Client: The target is metallo-beta-lactamase domain-containing protein 1 from Strongyloidea: MEEPVVDQLIVGHSRKVGEHFSANGSVTLIRTSAVNILVDCGDPWSRDEILRKLSSLGMRSDDVHVLVITHGHLDHCGNLSLFPRSTIYMATDVAYEGNYSTLSEDKPVQLTPEVELRFCTGHTDHDLIVVANGTQHGCVVVAGDIFEYANDDEDWKEVSHYPDMQSKSRAEILRYADWIVPGHGPMFKNERGDT

The starting minibinder is: LDGVETNYDDEAVVRRLLAKAKAYLARVFGDVDEDNLPFEILALNIRFVRDNGDGTSDFDVPTMYFDKDADQLIFLPMRITV

Predicted complex (target, then binder):
Amino acid sequence: MEEPVVDQLIVGHSRKVGEHFSANGSVTLIRTSAVNILVDCGDPWSRDEILRKLSSLGMRSDDVHVLVITHGHLDHCGNLSLFPRSTIYMATDVAYEGNYSTLSEDKPVQLTPEVELRFCTGHTDHDLIVVANGTQHGCVVVAGDIFEYANDDEDWKEVSHYPDMQSKSRAEILRYADWIVPGHGPMFKNERGDT
Amino acid sequence: LDGVETNYDDEAVVRRLLAKAKAYLARVFGDVDEDNLPFEILALNIRFVRDNGDGTSDFDVPTMYFDKDADQLIFLPMRITV
């Protein structure tokens, strides 16, 4: 059985401190029998922590086969160069060792039989999410900043480039996800009232 | 080999890896018609990972394929044991 295992290696955060922010994006690992998928790679100052967290699972950065960047903000794409052996998905690019192809935004990419990459626009122009089915948590959506954290009712709107689109994207995810990994908080259960 | 570009010169290994890459992609697409596959593998970029000590070896195989339904090229890596 090729059941995906989801590990939130770095739990993202965001805190307003006076007129400044202290923040970092979530870094989430999805392991399958055929590939290891990392979603986001933190800020530039997370390098050693990411490597340490991978090492605690017996992995090196070269064991990461797919790197998905949910969106091009500093705290999500700060360590791209740690993963030179990965196939990298970001915005409409898919690339491997400097060779590029362009993704169609209206078509999902099946990364494994259980794990799918989707466009989910709203926080930026080209947000990506990863949907992992058949996990220990059922359907897990690694959502980047489409969800900032559990119960982020007003905060996500303040930083949304397209609030109306993001509202639709959030509602869509909530129809099928059992759990959500948000961009700046711990993963949380979707409380649909069907448990 | 069979119209598929590769960086590996052991033809027996390439044939085994290609067969498994096709099988993996068939699972990714689901319910494929063997006589009309929805994909065409164009290249395998093969990297030896380790000898497993039981007569098998692991390879990382970034695979370039054309998705006929989506009309686009995809790079999809996979780890294959042969």

Consultant: All the structures and binding effects we discuss are computed predictions, not laboratory measurements.

Client: What does V14A do in the first round?

Consultant: It is predicted to boost binding and becomes the parent, the design that later mutations build on. Neither valine nor alanine at this helix 1 position steadily touches the target. Binder Arg50 gains a salt bridge to target Asp63, but the contacts don't explain how.

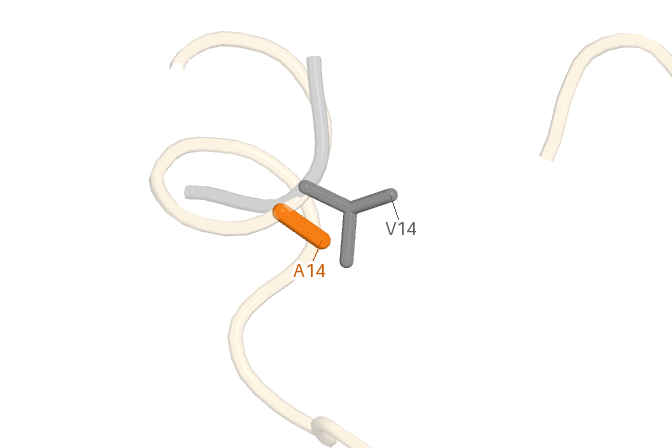
V14A, with the old side chain gray and the new orange; target residues, otherwise blue, are too distant to draw. These views use one predicted model apiece and draw its polar contacts as dashes; a bond that most other predictions lack is treated as absent in the text.

Client: And R47N, in strand 1?

Consultant: Predicted binding is reduced. Asparagine hydrogen-bonds to target Arg85 and removes a positive charge beside it. However, the bond to the target's Asp62 backbone and binder Arg50's salt bridge both disappear, which may outweigh that relief.

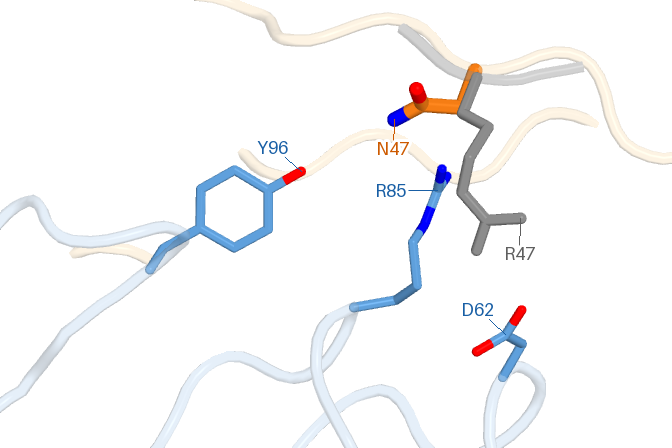
R47N with target Asp62, Arg85 and Tyr96.

Client: What about Y24F with P77T?

Consultant: A predicted gain, and the new parent. In binder helix 1, Phe24 gives up a hydrogen bond to the target's Leu111 backbone but adds contact with target Val35 and Thr112. In strand 3, Thr77 bonds to target Thr87 through both backbone and side chain; proline has neither an amide hydrogen nor a hydroxyl. Either mutation could be responsible.

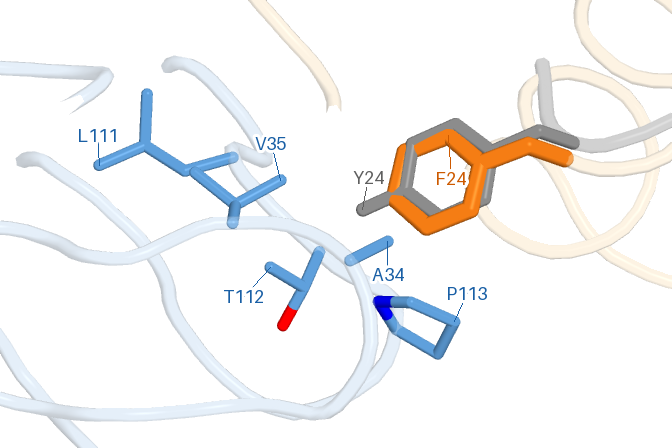
Y24F with target Ala34, Val35, Leu111, Thr112 and Pro113.

Client: L73Q and L76V, both in strand 3?

Consultant: This design is predicted to bind more weakly. Binder Gln73 keeps the backbone bond to target Ser101 but no longer rests against it, and the shorter Val76 loses target Leu111. Looser packing is the likely cost.

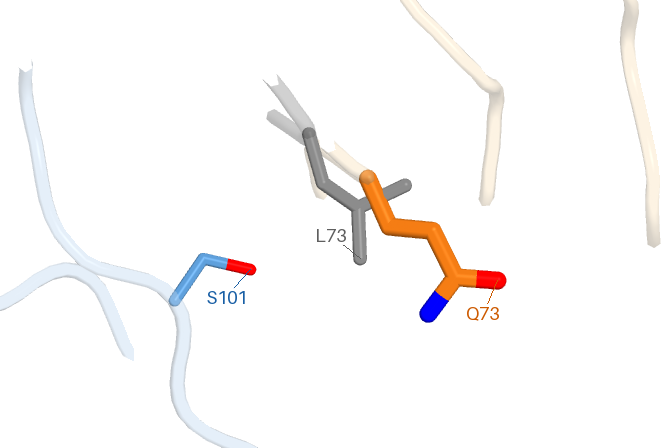
L73Q with target Ser101.

Client: How does M78I fare?

Consultant: Predicted binding is essentially unchanged, so the parent stays. This strand 3 methionine only grazes target Ala34 and Val35, and isoleucine merely brushes Ala34.

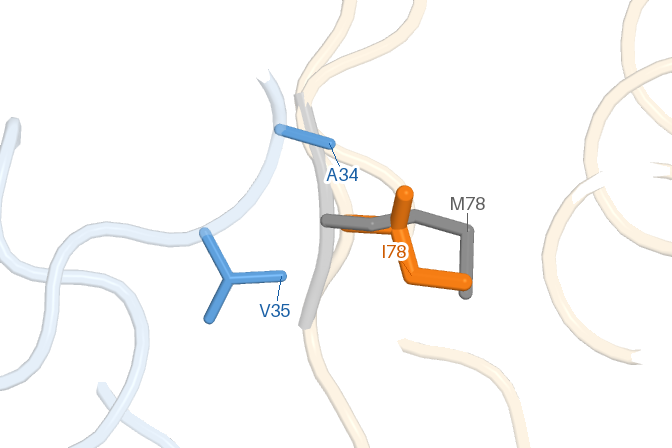
M78I with target Ala34 and Val35.

Client: And T77R?

Consultant: A large predicted loss. Arginine reaches the backbone of target Asp62, Val64 and Arg85, but abandons the Thr87 bonds and brings its charge near Arg85. Binder Asp60 also loses its bond to target His65. The new hydrogen bonds apparently cannot replace the old ones.

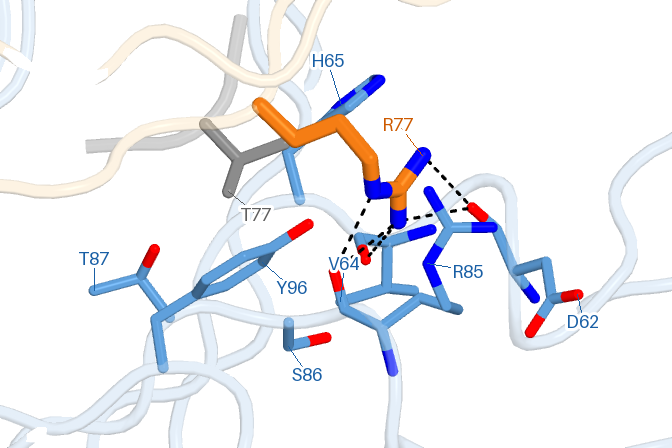
T77R with target Asp62, Val64, His65, Arg85 and Thr87.

Client: What comes of I46V with G53D?

Consultant: Predicted binding stays about level, and neither is kept. These strand 1 and loop positions make no lasting target contact, before or after. Binder Asn45 lets go of target Tyr96, seemingly at little cost.

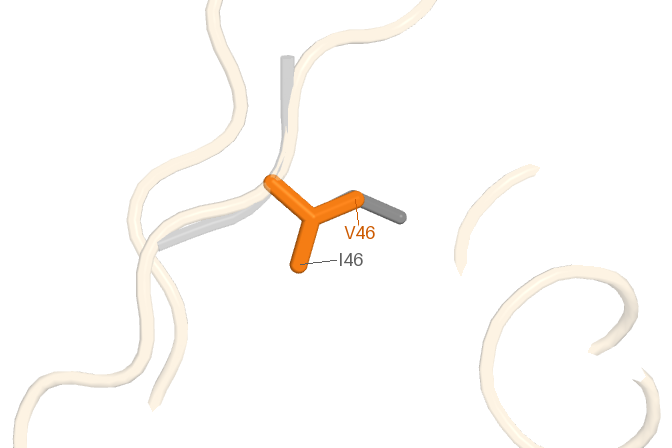
I46V, with no target residue near enough to draw.

Client: R47A with R79K?

Consultant: The pair is predicted to diminish binding. Binder Ala47 hardly reaches target Arg85. In strand 3, Lys79 retains the backbone bond to target Ala34 but loses the Asp63 salt bridge and His65 contact, suggesting that positive charge alone cannot stand in for arginine's shape.

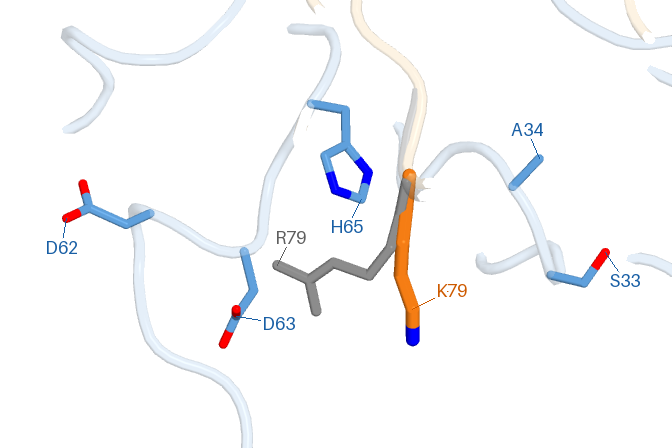
R79K with target Ala34, Asp63 and His65.

Client: What about R27W with Q72Y?

Consultant: That is expected to be a much weaker binder. In helix 1, Trp27 keeps contact with target Pro113 and adds Met1. In strand 3, Tyr72 lies against target Leu103 and Ser104 but loses glutamine's bond to the Ser104 backbone. Binder Phe24 and Leu73 also shed contacts, so the bulky rings may disturb the fit.

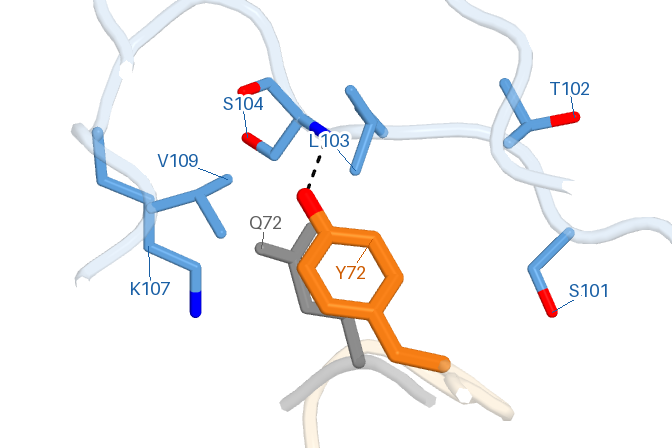
Q72Y with target Leu103, Ser104 and their neighbors.

Client: F75N with R79H?

Consultant: Predicted binding falls sharply. In binder strand 3, Phe75 touches target Val94, Tyr96, Asn99, Tyr100 and Ser101; asparagine retains only Tyr96 of these. Binder His79 loses the salt bridge to target Asp63. Both positions keep their backbone bonds, which points to the side chains without separating their effects.

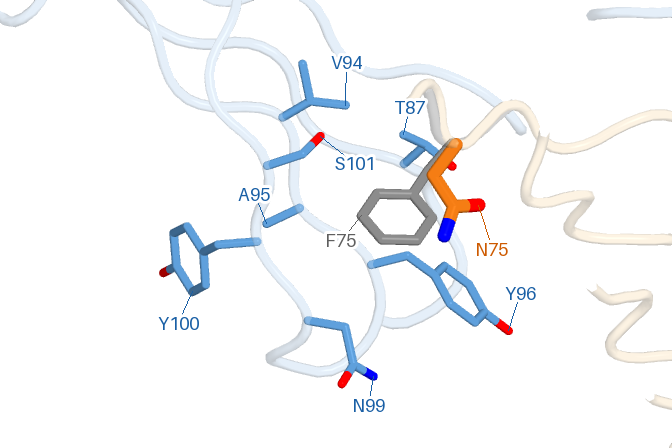
F75N with target Val94, Tyr96, Asn99, Tyr100 and Ser101.

Client: And V28F together with T77R?

Consultant: It is predicted to bind far more weakly. In helix 1, Phe28 adds target Leu111 to valine's contacts with Gln110, Thr112 and Pro113. Binder Arg77 again forfeits the bonds to target Thr87. Since T77R alone fares badly too, this round says little about V28F.

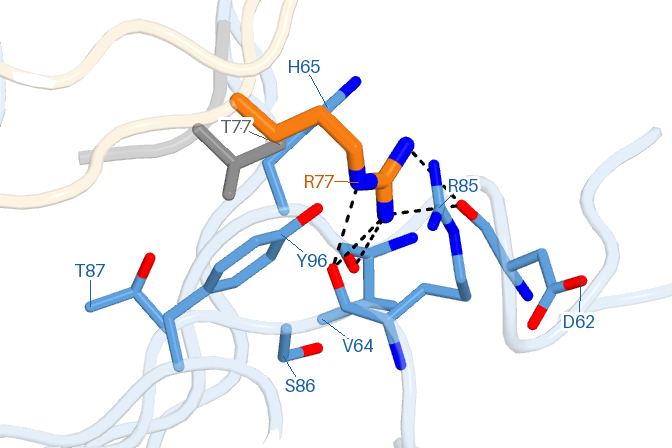
T77R with target Asp62, Val64, His65, Arg85 and Thr87.

Client: What does Q72K do alone?

Consultant: It gives a predicted loss. Lysine bonds to the target backbone at Thr102 instead of Ser104, and binder Ala70 parts from target Lys107. The neutral glutamine seems better matched to this loop.

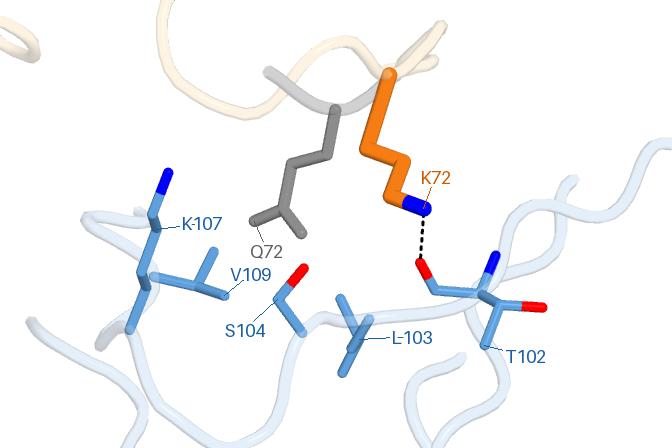
Q72K with target Thr102, Ser104 and Lys107.

Client: R47K with L73M?

Consultant: Predicted binding is greatly reduced. Binder Lys47 gains a salt bridge to target Glu97 but remains near the positive Arg85. Binder Met73 keeps only its backbone bond to target Ser101, and binder Phe75 loses target Tyr100. Lost packing may contribute, though the contacts don't fully explain so large a drop.

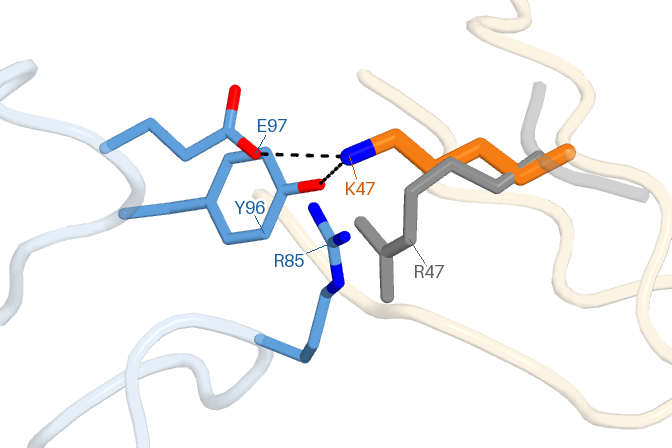
R47K with target Arg85, Tyr96 and Glu97.

Client: How about T77H with M78V?

Consultant: This is expected to be a weaker binder. Its His77 hydrogen-bonds to target His65 and Thr87, but the bond from its own backbone to Thr87 is gone, which may matter. Binder Val78 settles against target Ala34 and Val35, while binder Phe24 loses Ala34.

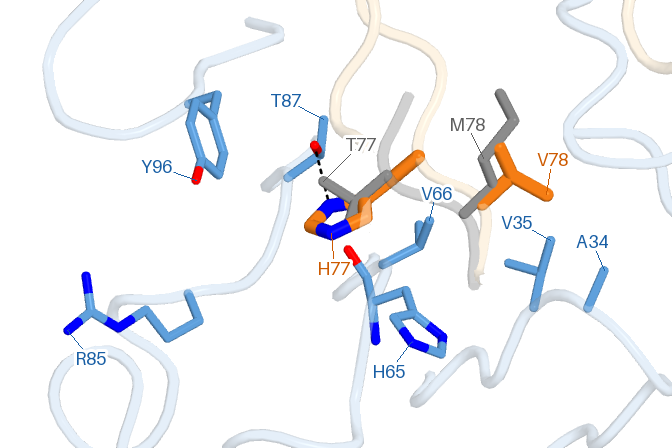
T77H and M78V with target Ala34, Val35, His65, Thr87 and Tyr96.

Client: R47D with T77E?

Consultant: Together they are predicted to diminish binding. Binder Asp47 forms a salt bridge with target Arg85, but Glu77 loses threonine's bonds to target Thr87. The charge pairing apparently doesn't make up for what is lost.

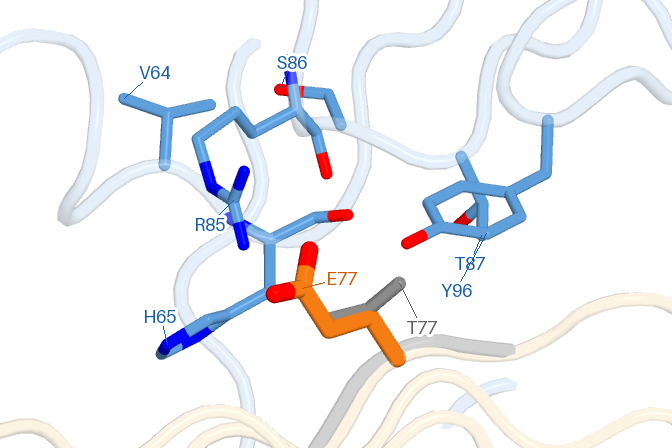
T77E with target His65, Arg85 and Thr87.

Client: And M78D?

Consultant: The predicted loss is large. Aspartate sits against target Ala34, while binder Phe24, Leu73 and Phe75 each lose some packing. Since isoleucine is tolerated here, the likely problem is a charge beside a nonpolar patch.

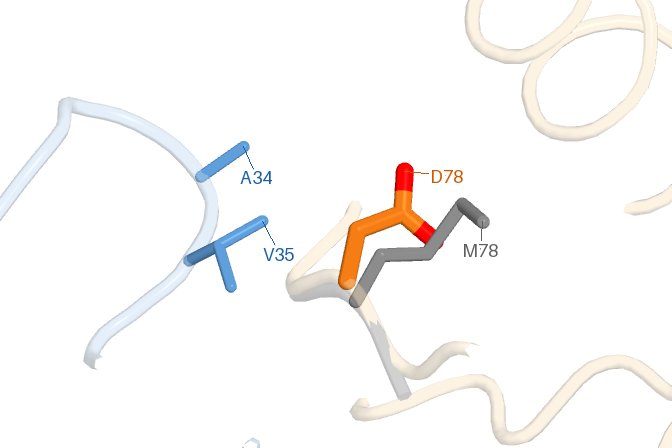
M78D with target Ala34 and Val35.

Client: What about N45R with P62A?

Consultant: This design is predicted to bind more tightly and becomes the parent. Binder positions 45 and 62, in strands 1 and 2, touch target Tyr96 before and after, and asparagine's hydrogen bond to it disappears. Arginine can lie favorably against aromatic rings, but the contacts don't establish the cause or which mutation helps.

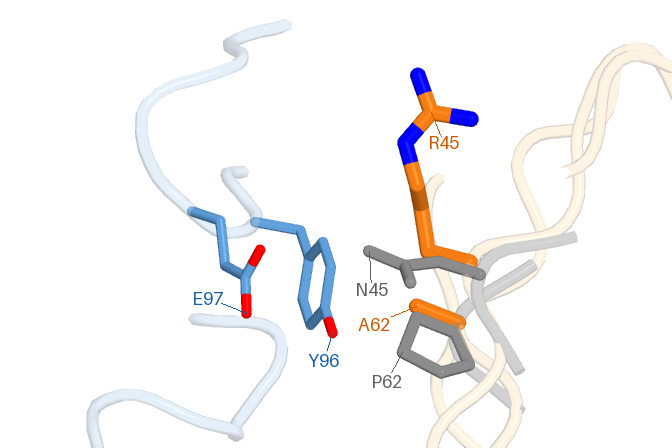
N45R and P62A with target Tyr96 and Glu97.

Client: Which design is best overall?

Consultant: The one carrying V14A, Y24F, N45R, P62A and P77T, which is predicted to bind far more tightly than the start: LDGVETNYDDEAVARRLLAKAKAFLARVFGDVDEDNLPFEILALRIRFVRDNGDGTSDFDVATMYFDKDADQLIFLTMRITV

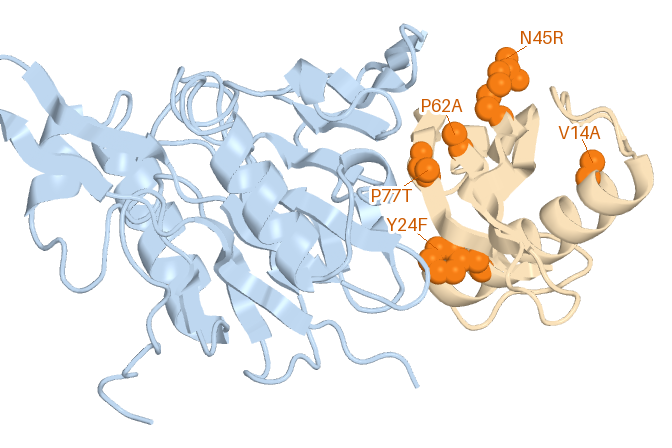
The final complex, with the target pale blue, the binder pale orange and mutated side chains as orange spheres.

Client: So what does this target want from a binder?

Consultant: The predictions favor a strand 3 whose backbone bonds to target Ser101, Tyr89, Thr87 and Ala34. Along it, they favor glutamine at 72 for the target's Ser104 loop, leucines at 73 and 76 for packing, an aromatic ring at 75, a small hydroxyl-bearing threonine at 77, and arginine at 79 for target Asp63.

Elsewhere, the best model has nonpolar binder Phe24 and Val28 against target Thr112 and Pro113, binder Arg45 and Ala62 against target Tyr96, and binder Arg47, Arg50 and Asp60 bonding to target Asp62, Asp63 and His65, respectively. Several of these preferences rest on paired mutations or contacts alone, so they are tentative.

The predictions argue against large or charged residues at binder position 77, aspartate at 78 and lysine at 72, and against trading established packing and backbone bonds for a new salt bridge.